The target is an Asp23/Gls24 family envelope stress response protein from Erysipelothrix sp., or possibly one domain of it: MAHEYFRSEASKLGSVHITYSVIEHIARIGIEEIEGFVVVDGSFRKGINATVEKGLTKIDIDIKVKYGFNADRIARQIQDRVVRDVRQMADVVVEKVNVNVLGFHFE

The starting design is an 84-residue minibinder: SQEELREGFDLLLELLRERLEEAGVPVDDEPNIVLDSFEVSEDASGRVRVILHVRRVVGPNTTLYQFNITADEAEAEILRPLIQ

Predicted structure:
Amino acid sequence: MAHEYFRSEASKLGSVHITYSVIEHIARIGIEEIEGFVVVDGSFRKGINATVEKGLTKIDIDIKVKYGFNADRIARQIQDRVVRDVRQMADVVVEKVNVNVLGFHFE
Amino acid sequence: SQEELREGFDLLLELLRERLEEAGVPVDDEPNIVLDSFEVSEDASGRVRVILHVRRVVGPNTTLYQFNITADEAEAEILRPLIQ
């Protein structure tokens, strides 16, 4: 699939396009500040995937919730943080963040 | 915080612009510069390093750049929130 580009309008930098891979990285950095889960990365499936669905940016995030944490609360924190961080850092509007809870993570 | 992450990313993009200008690539003219990925890390000596993977697309041709940047002390503090 061809790379999709977004124009960054960061005031100091002019116009540089960024890829969905950069958007995924931004999302990953932001949610690492939230405790209680791990992102699930596979050999052939990334744990965070930014795509276009019907012309709208969508981010899918696969997680396992750590024992003792509330999955619904974690998912909502992730969704809110990703929308804010991607907008603030890259000036990209995310229309949907799906958090897929795959199970529990034991340490 | 969110503000620290934004400041870090802004500096990362500024470093990208500087390296592109040094390479003779105008960033303000054309939407043909793409940041494909970035990495911010701390090396064994405690220095903060930035790796930028960049494409320049001109017609059918693509030029790939990898910029390896060692941050100075002030830059390192601003970039550190971006370390995974």

The site spans strand and helical parts of the target. The strand portion includes Lys12, Leu13 and Val16 to Thr19. One helical stretch presents Val22, His25, Ile26, Arg28, Ile29 and Glu33, and another presents Arg81, Arg84, Asp85, Gln88 and Met89. None of these binders has been made or assayed, and all structures and effects on binding are computed. The starting design, which has no reliably modelled position on the target, serves as the current lead until a candidate improves on it.

The first candidate combines F9R and L16F, both in the binder's first helix, and is expected to be a weaker binder than the start. Neither sequence settles into a credible complex, so contacts cannot explain the difference or divide it between the added charge and the added ring. Both changes are dropped.

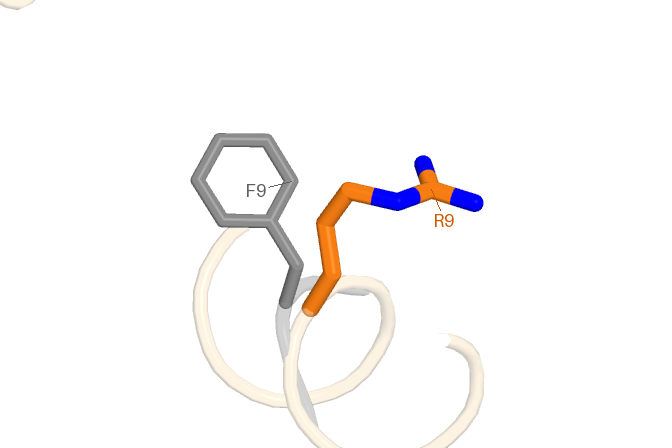
F9R, with the old binder laid onto the new pose, the old side chain in gray and the new in orange; target residues, blue in these close-ups, are too distant to be drawn here. The close-ups each come from a single predicted structure, whose polar contacts are dashed; the text follows the consensus of the predictions, so the two can differ.

R6L, in the same helix, is predicted to be advantageous. The binder now takes up a defined position, with Leu6 resting against target Met89. A nonpolar side chain plausibly suits that methionine better than a charged arginine does. This candidate becomes the current lead.

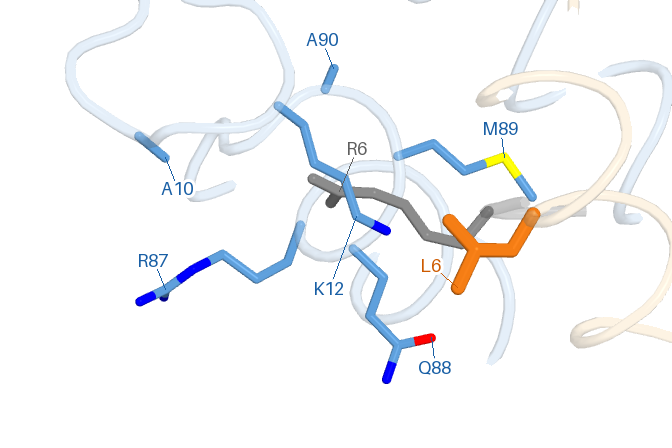
R6L with nearby target residues, including Arg87, Gln88 and Met89.

L35N, in the binder's first strand, is predicted to be severely damaging. In the current lead, Leu35 forms main-chain hydrogen bonds with target His17 and Thr19, while its side chain lies against Ile18 and Val22. With asparagine, no reliable pose remains. The backbone groups are still available, so the likely cause is a polar amide in a place that calls for hydrocarbon. Leu35 is retained.

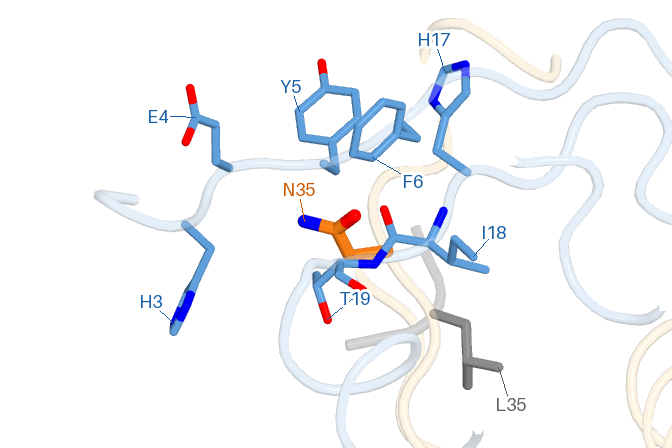
L35N laid onto the earlier design's pose, with target residues including Tyr5, His17, Ile18 and Thr19.

A candidate carrying Q2Y and F38T is expected to be a much weaker binder. Binder Gln2 lies along target Arg84 and hydrogen-bonds to Asp85 and Gln88. Binder Phe38, in the first strand, covers target Val22 and His25, and its backbone bonds to His25. The pair of changes removes both a polar amide and a broad aromatic surface, and the docking becomes uncertain. Either loss could be responsible, and neither change is kept.

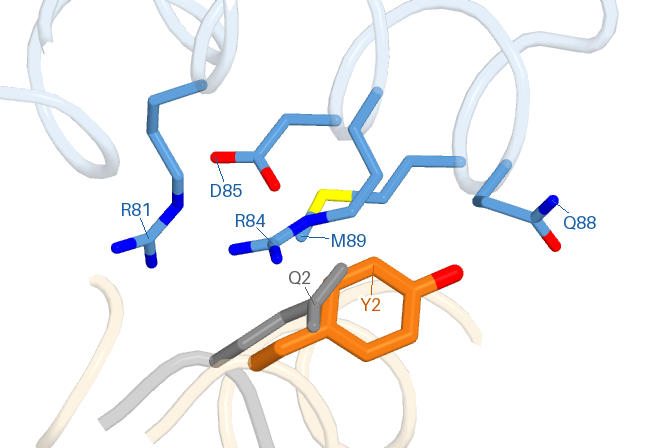
Q2Y beside target Arg81, Arg84, Asp85, Gln88 and Met89.

The prediction for Q66P, in the binder's third strand, is advantageous. Neither glutamine nor proline makes lasting contact with the target, so the interface offers no explanation. Proline restricts the backbone and may influence the binder's own shape. Pro66 joins the current lead.

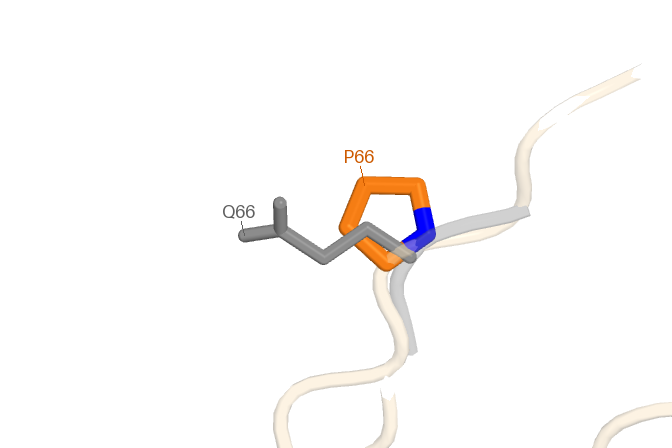
Q66P, with no target residue near enough to show.

F9Y adds only a hydroxyl group, and it is predicted to be highly damaging. Binder Phe9 sits among target Val22, Ile26 and Met89, bridging the two helical stretches. With tyrosine, the model no longer places the binder with confidence. This nonpolar patch probably has neither room nor a hydrogen-bond partner for the hydroxyl, a reading consistent with the poor result of the earlier candidate containing Arg9. Phe9 stays.

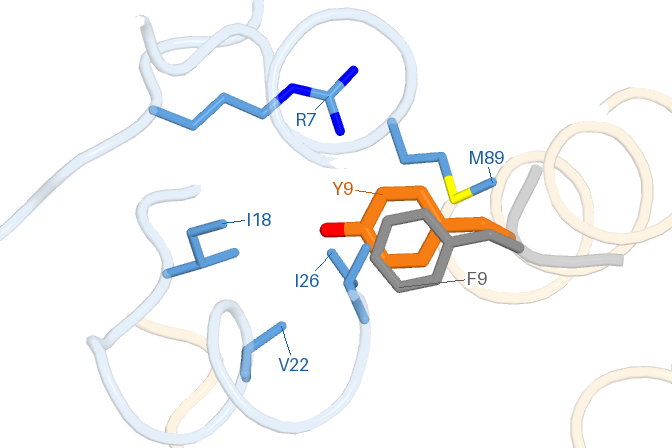
F9Y with target Arg7, Ile18, Val22, Ile26 and Met89.

V27I, in a binder loop, is predicted to be tolerated, with essentially no change in binding. Valine only grazes target Leu13, whereas the larger isoleucine makes fuller contact. Elsewhere, binder Val34 loses its contact with target Tyr5, which may offset the gain. The current lead is unchanged.

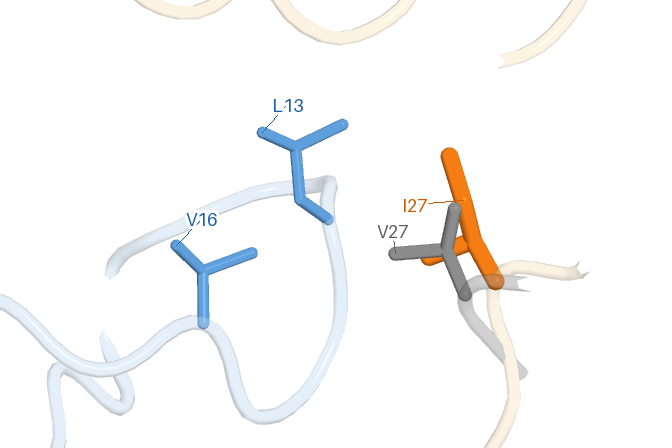
V27I next to target Leu13 and Val16.

Together, Q2E, V34E and E39L give what is expected to be a far weaker binder. Before the changes, binder Gln2 bonds to target Asp85 and Gln88, Val34 rests on Tyr5, and Glu39 just brushes His25. Afterwards there is no dependable pose. Glutamate at position 2 could be repelled by target Asp85, and glutamate at 34 puts a charge in place of a nonpolar contact, but the effects cannot be separated. All three are discarded.

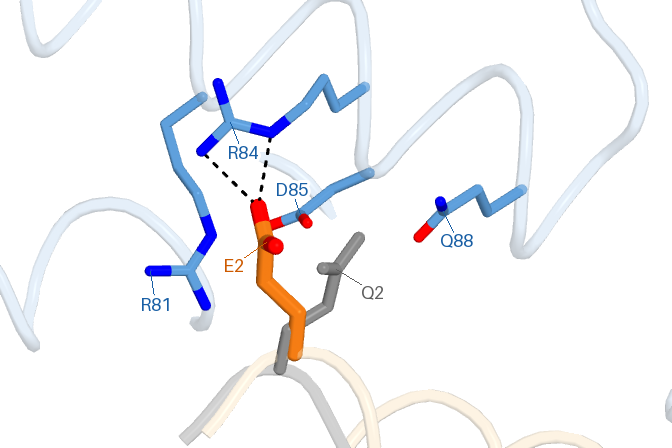
Q2E with target Arg81, Arg84, Asp85 and Gln88.

The combination of R17E, V27I and V34Y is expected to yield a stronger binder. In the binder's first strand, Tyr34 lies across target His17 and Thr19, whereas valine touched Tyr5, and neighbouring Leu35 gains a further hydrogen bond from its backbone to Thr19. Binder Glu17 lightly touches target Leu13, where arginine had no persistent partner, and Ile27 makes no steady contact this time. An aromatic ring supporting the paired strands is an attractive explanation, although Tyr34 is not examined alone. All three changes enter the current lead.

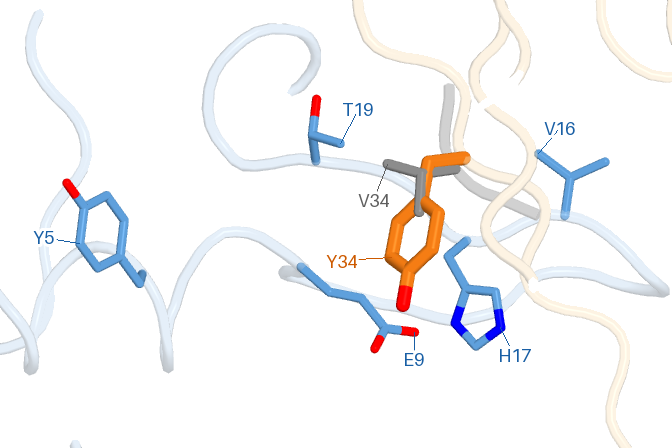
V34Y with target Tyr5, Glu9, Val16, His17 and Thr19.

N68R, in the binder's third strand, is also predicted to be advantageous. The position has no sustained contact with the target as either asparagine or arginine, so the contacts leave the gain unexplained. Arg68 is carried forward.

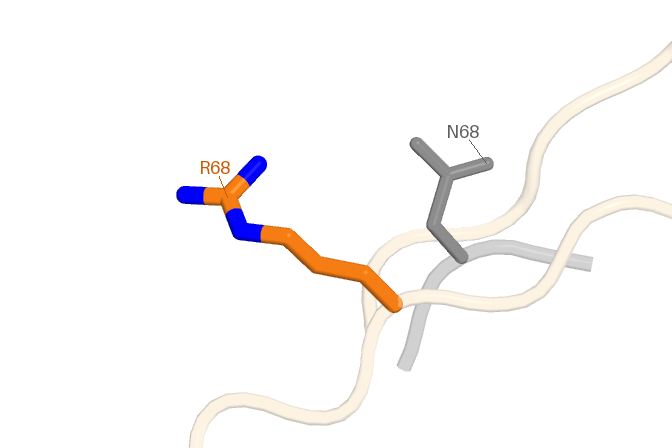
N68R, with no target residue within drawing range.

With L6E, the candidate is expected to be a much weaker binder. Glutamate still reaches target Met89, as leucine does, but binder Gln2 loses its hydrogen bond to Asp85 and binder Phe38 parts from Ile29. Since arginine also fares worse than leucine here, charge of either sign appears ill suited to this spot beside the methionine. The current lead keeps Leu6.

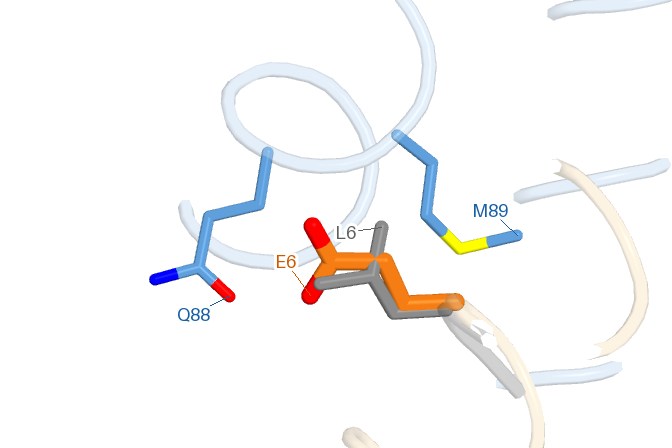
L6E against target Gln88 and Met89.

L5E, one residue earlier in the helix, is predicted to be strongly damaging. Leucine lies against target Ile29 and Met89. Glutamate keeps these contacts and forms a salt bridge with Arg81, but it also comes close to the like charges of Glu33 and Asp85. Near the binder's other end, Leu82 gains contact with target Ile29 as Gln84 loses it. Repulsion and the cost of burying a carboxylate probably outweigh the salt bridge, and the change is rejected.

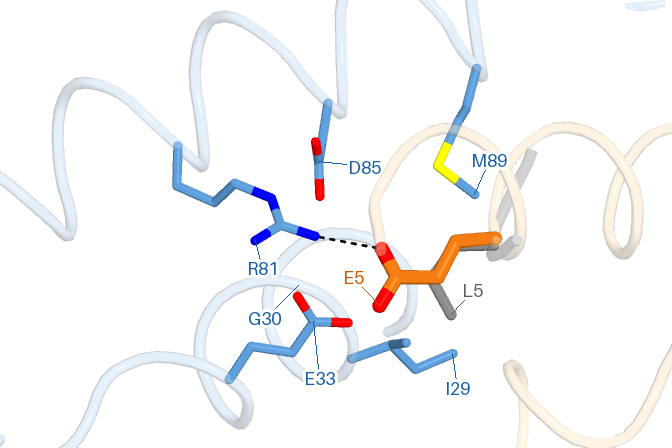
L5E among target Ile29, Glu33, Arg81, Asp85 and Met89.

D28E in a loop and V58D in the binder's second strand are jointly predicted to be advantageous. Neither position engages the target steadily before or after. Binder Gln2 even loses a hydrogen bond to target Arg84, and binder Ile33 loses contact with Val16, so the contacts do not account for the improvement. Both changes pass into the current lead.

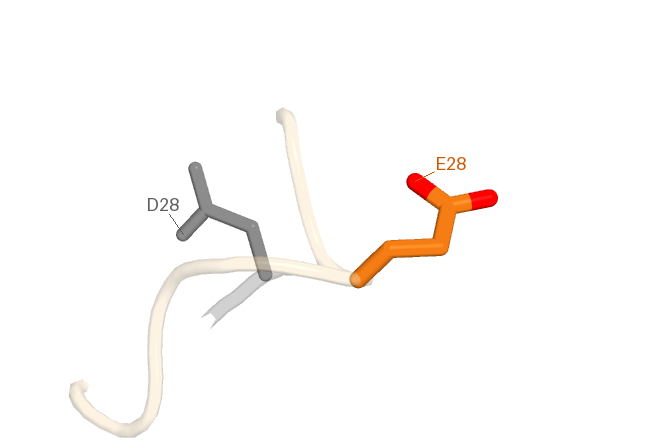
D28E, with no target residue close enough to appear.

L16F, now made alone, is expected to produce a markedly weaker binder. Both leucine and phenylalanine touch target Val16, but with the ring present, binder Leu35 loses its contact with Ile18. The bulkier side chain may disturb the fit of the adjoining strand, in keeping with the decline when it accompanied F9R. Leu16 remains.

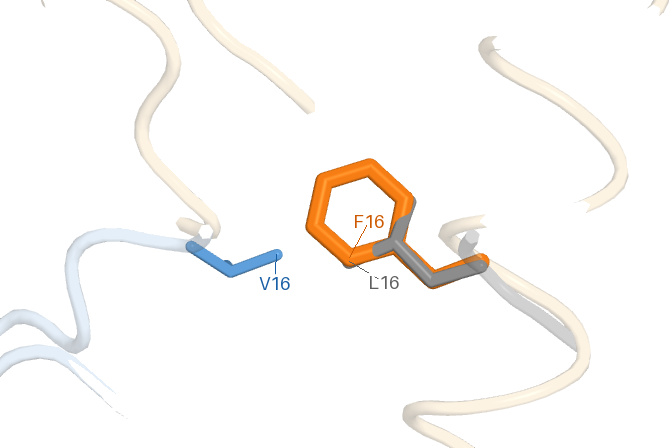
L16F beside target Val16.

T70V, in the binder's third strand, is predicted to be tolerated, leaving binding about the same. It exchanges a hydroxyl for a methyl group at a position where neither residue has a stable target contact. The change is not adopted.

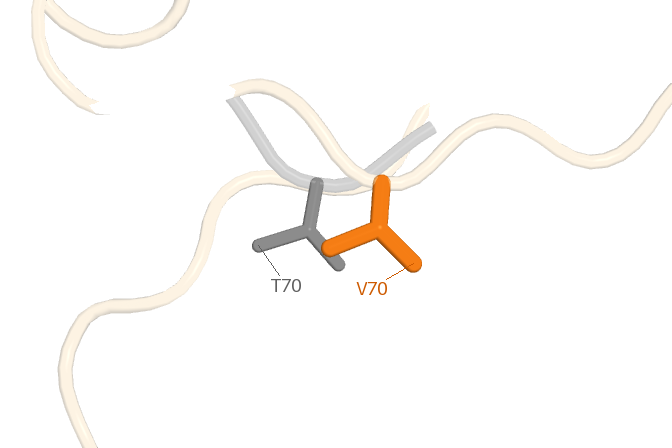
T70V, with no target residue near enough to draw.

For L35I, the predicted effect is severely damaging. Isoleucine preserves the main-chain bonds to target His17 and Thr19, but its side chain meets Val16 and Val22 instead of Ile18 and Val22, and the binder shifts. Binder Asp10 gains a salt bridge with target Arg7, and binder Glu17 and Ile27 reach Lys12. Meanwhile binder Leu13, Leu16 and Ile27 separate from target Leu13, Val16 and Ser15, respectively. Alongside L35N, this suggests that the position needs leucine's shape as well as its hydrophobicity, because branching nearer the backbone seems to spoil the fit. Leu35 is kept.

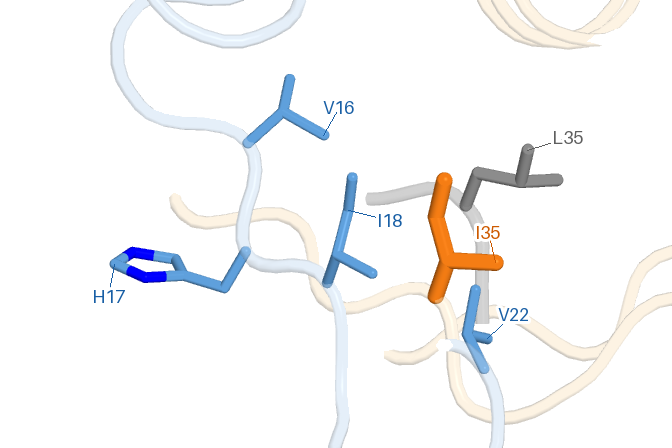
L35I with target Val16, His17, Ile18 and Val22.

A74E, L82F and I83L, in the binder's second helix and the loop after it, are predicted to be tolerated as a group, with no clear gain. Phe82 rests on target Ile29 just as leucine does, and positions 74 and 83 have no regular target contact in either form. Binder Gln2, Ile27 and Gln84 lose their packing against target Arg84, Ser15 and Arg28, respectively, at little apparent net cost. The current lead stands.

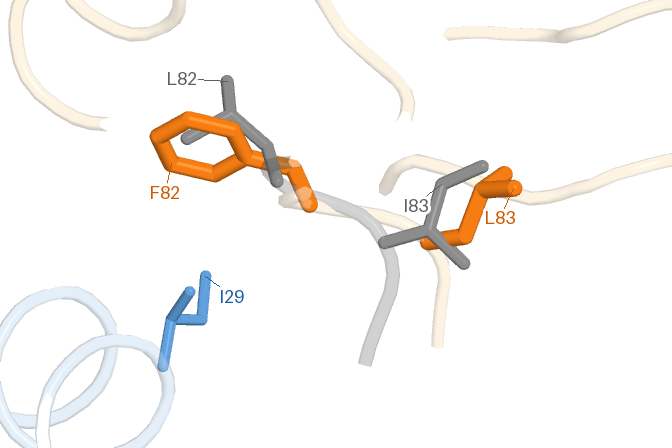
L82F and I83L near target Ile29.

The candidate with L6V and I33V is expected to be a stronger binder. Each change trims a nonpolar side chain while preserving its interaction: binder Val6 still contacts target Met89, and Val33, in the first strand, keeps the main-chain hydrogen bond to His17. The smaller residues may allow a closer fit, but the contacts do not reveal why the pair helps or which change matters. Both are accepted.

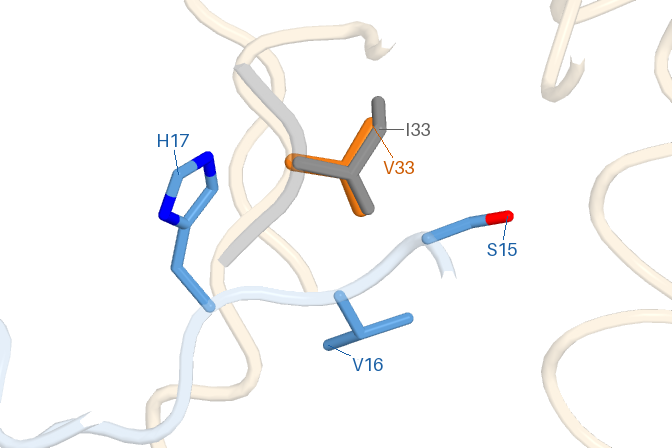
I33V alongside target Ser15, Val16 and His17.

This candidate is the best design overall, with a confidently modelled interface and far better predicted binding than the start. It differs from the start by R6V, R17E, V27I, D28E, I33V, V34Y, V58D, Q66P and N68R.

Its sequence is: SQEELVEGFDLLLELLEERLEEAGVPIEDEPNVYLDSFEVSEDASGRVRVILHVRRVDGPNTTLYPFRITADEAEAEILRPLIQ

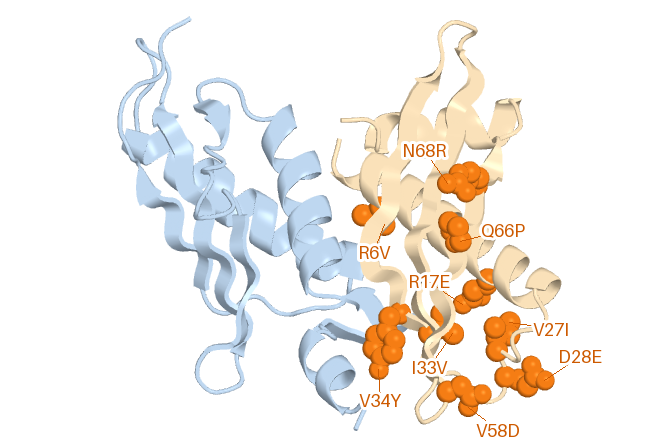
The whole final complex, with the target in pale blue, the binder in pale orange and the side chains that differ from the start as orange spheres.

For this target, the predictions favor a nonpolar helical face beside a strand that pairs with the target's own. On the binder's helix, they favor leucine at 5 against target Ile29 and Met89, leucine or valine at 6 against Met89, and phenylalanine at 9 among Val22, Ile26 and Met89. Binder Leu13 and Leu16 extend that face to target Leu13 and Val16. On the strand, binder positions 33 and 35 supply backbone hydrogen bonds to target His17 and Thr19, and 35 is best filled by leucine, which reaches Ile18 and Val22. Binder Tyr34 over target His17 and Thr19, and Phe38 over Val22, His25 and Ile29, add aromatic cover, though neither is assessed in isolation.

Polar contacts line the edges of the final model: binder Ser1 with target Glu33, Gln2 with the backbone of Arg84, Glu17 with the backbone of Ser15, and Glu30 with Lys12. Their individual worth is unknown, although both candidates that replace Gln2 fare badly. The predictions argue against charge at binder position 6, an acid at 5 even when it gains a salt bridge, a hydroxyl on the ring at 9, an aromatic ring at 16, and a polar or beta-branched side chain at 35. They favor keeping these nonpolar contacts closely matched in size and shape, while leaving room for useful changes away from the interface.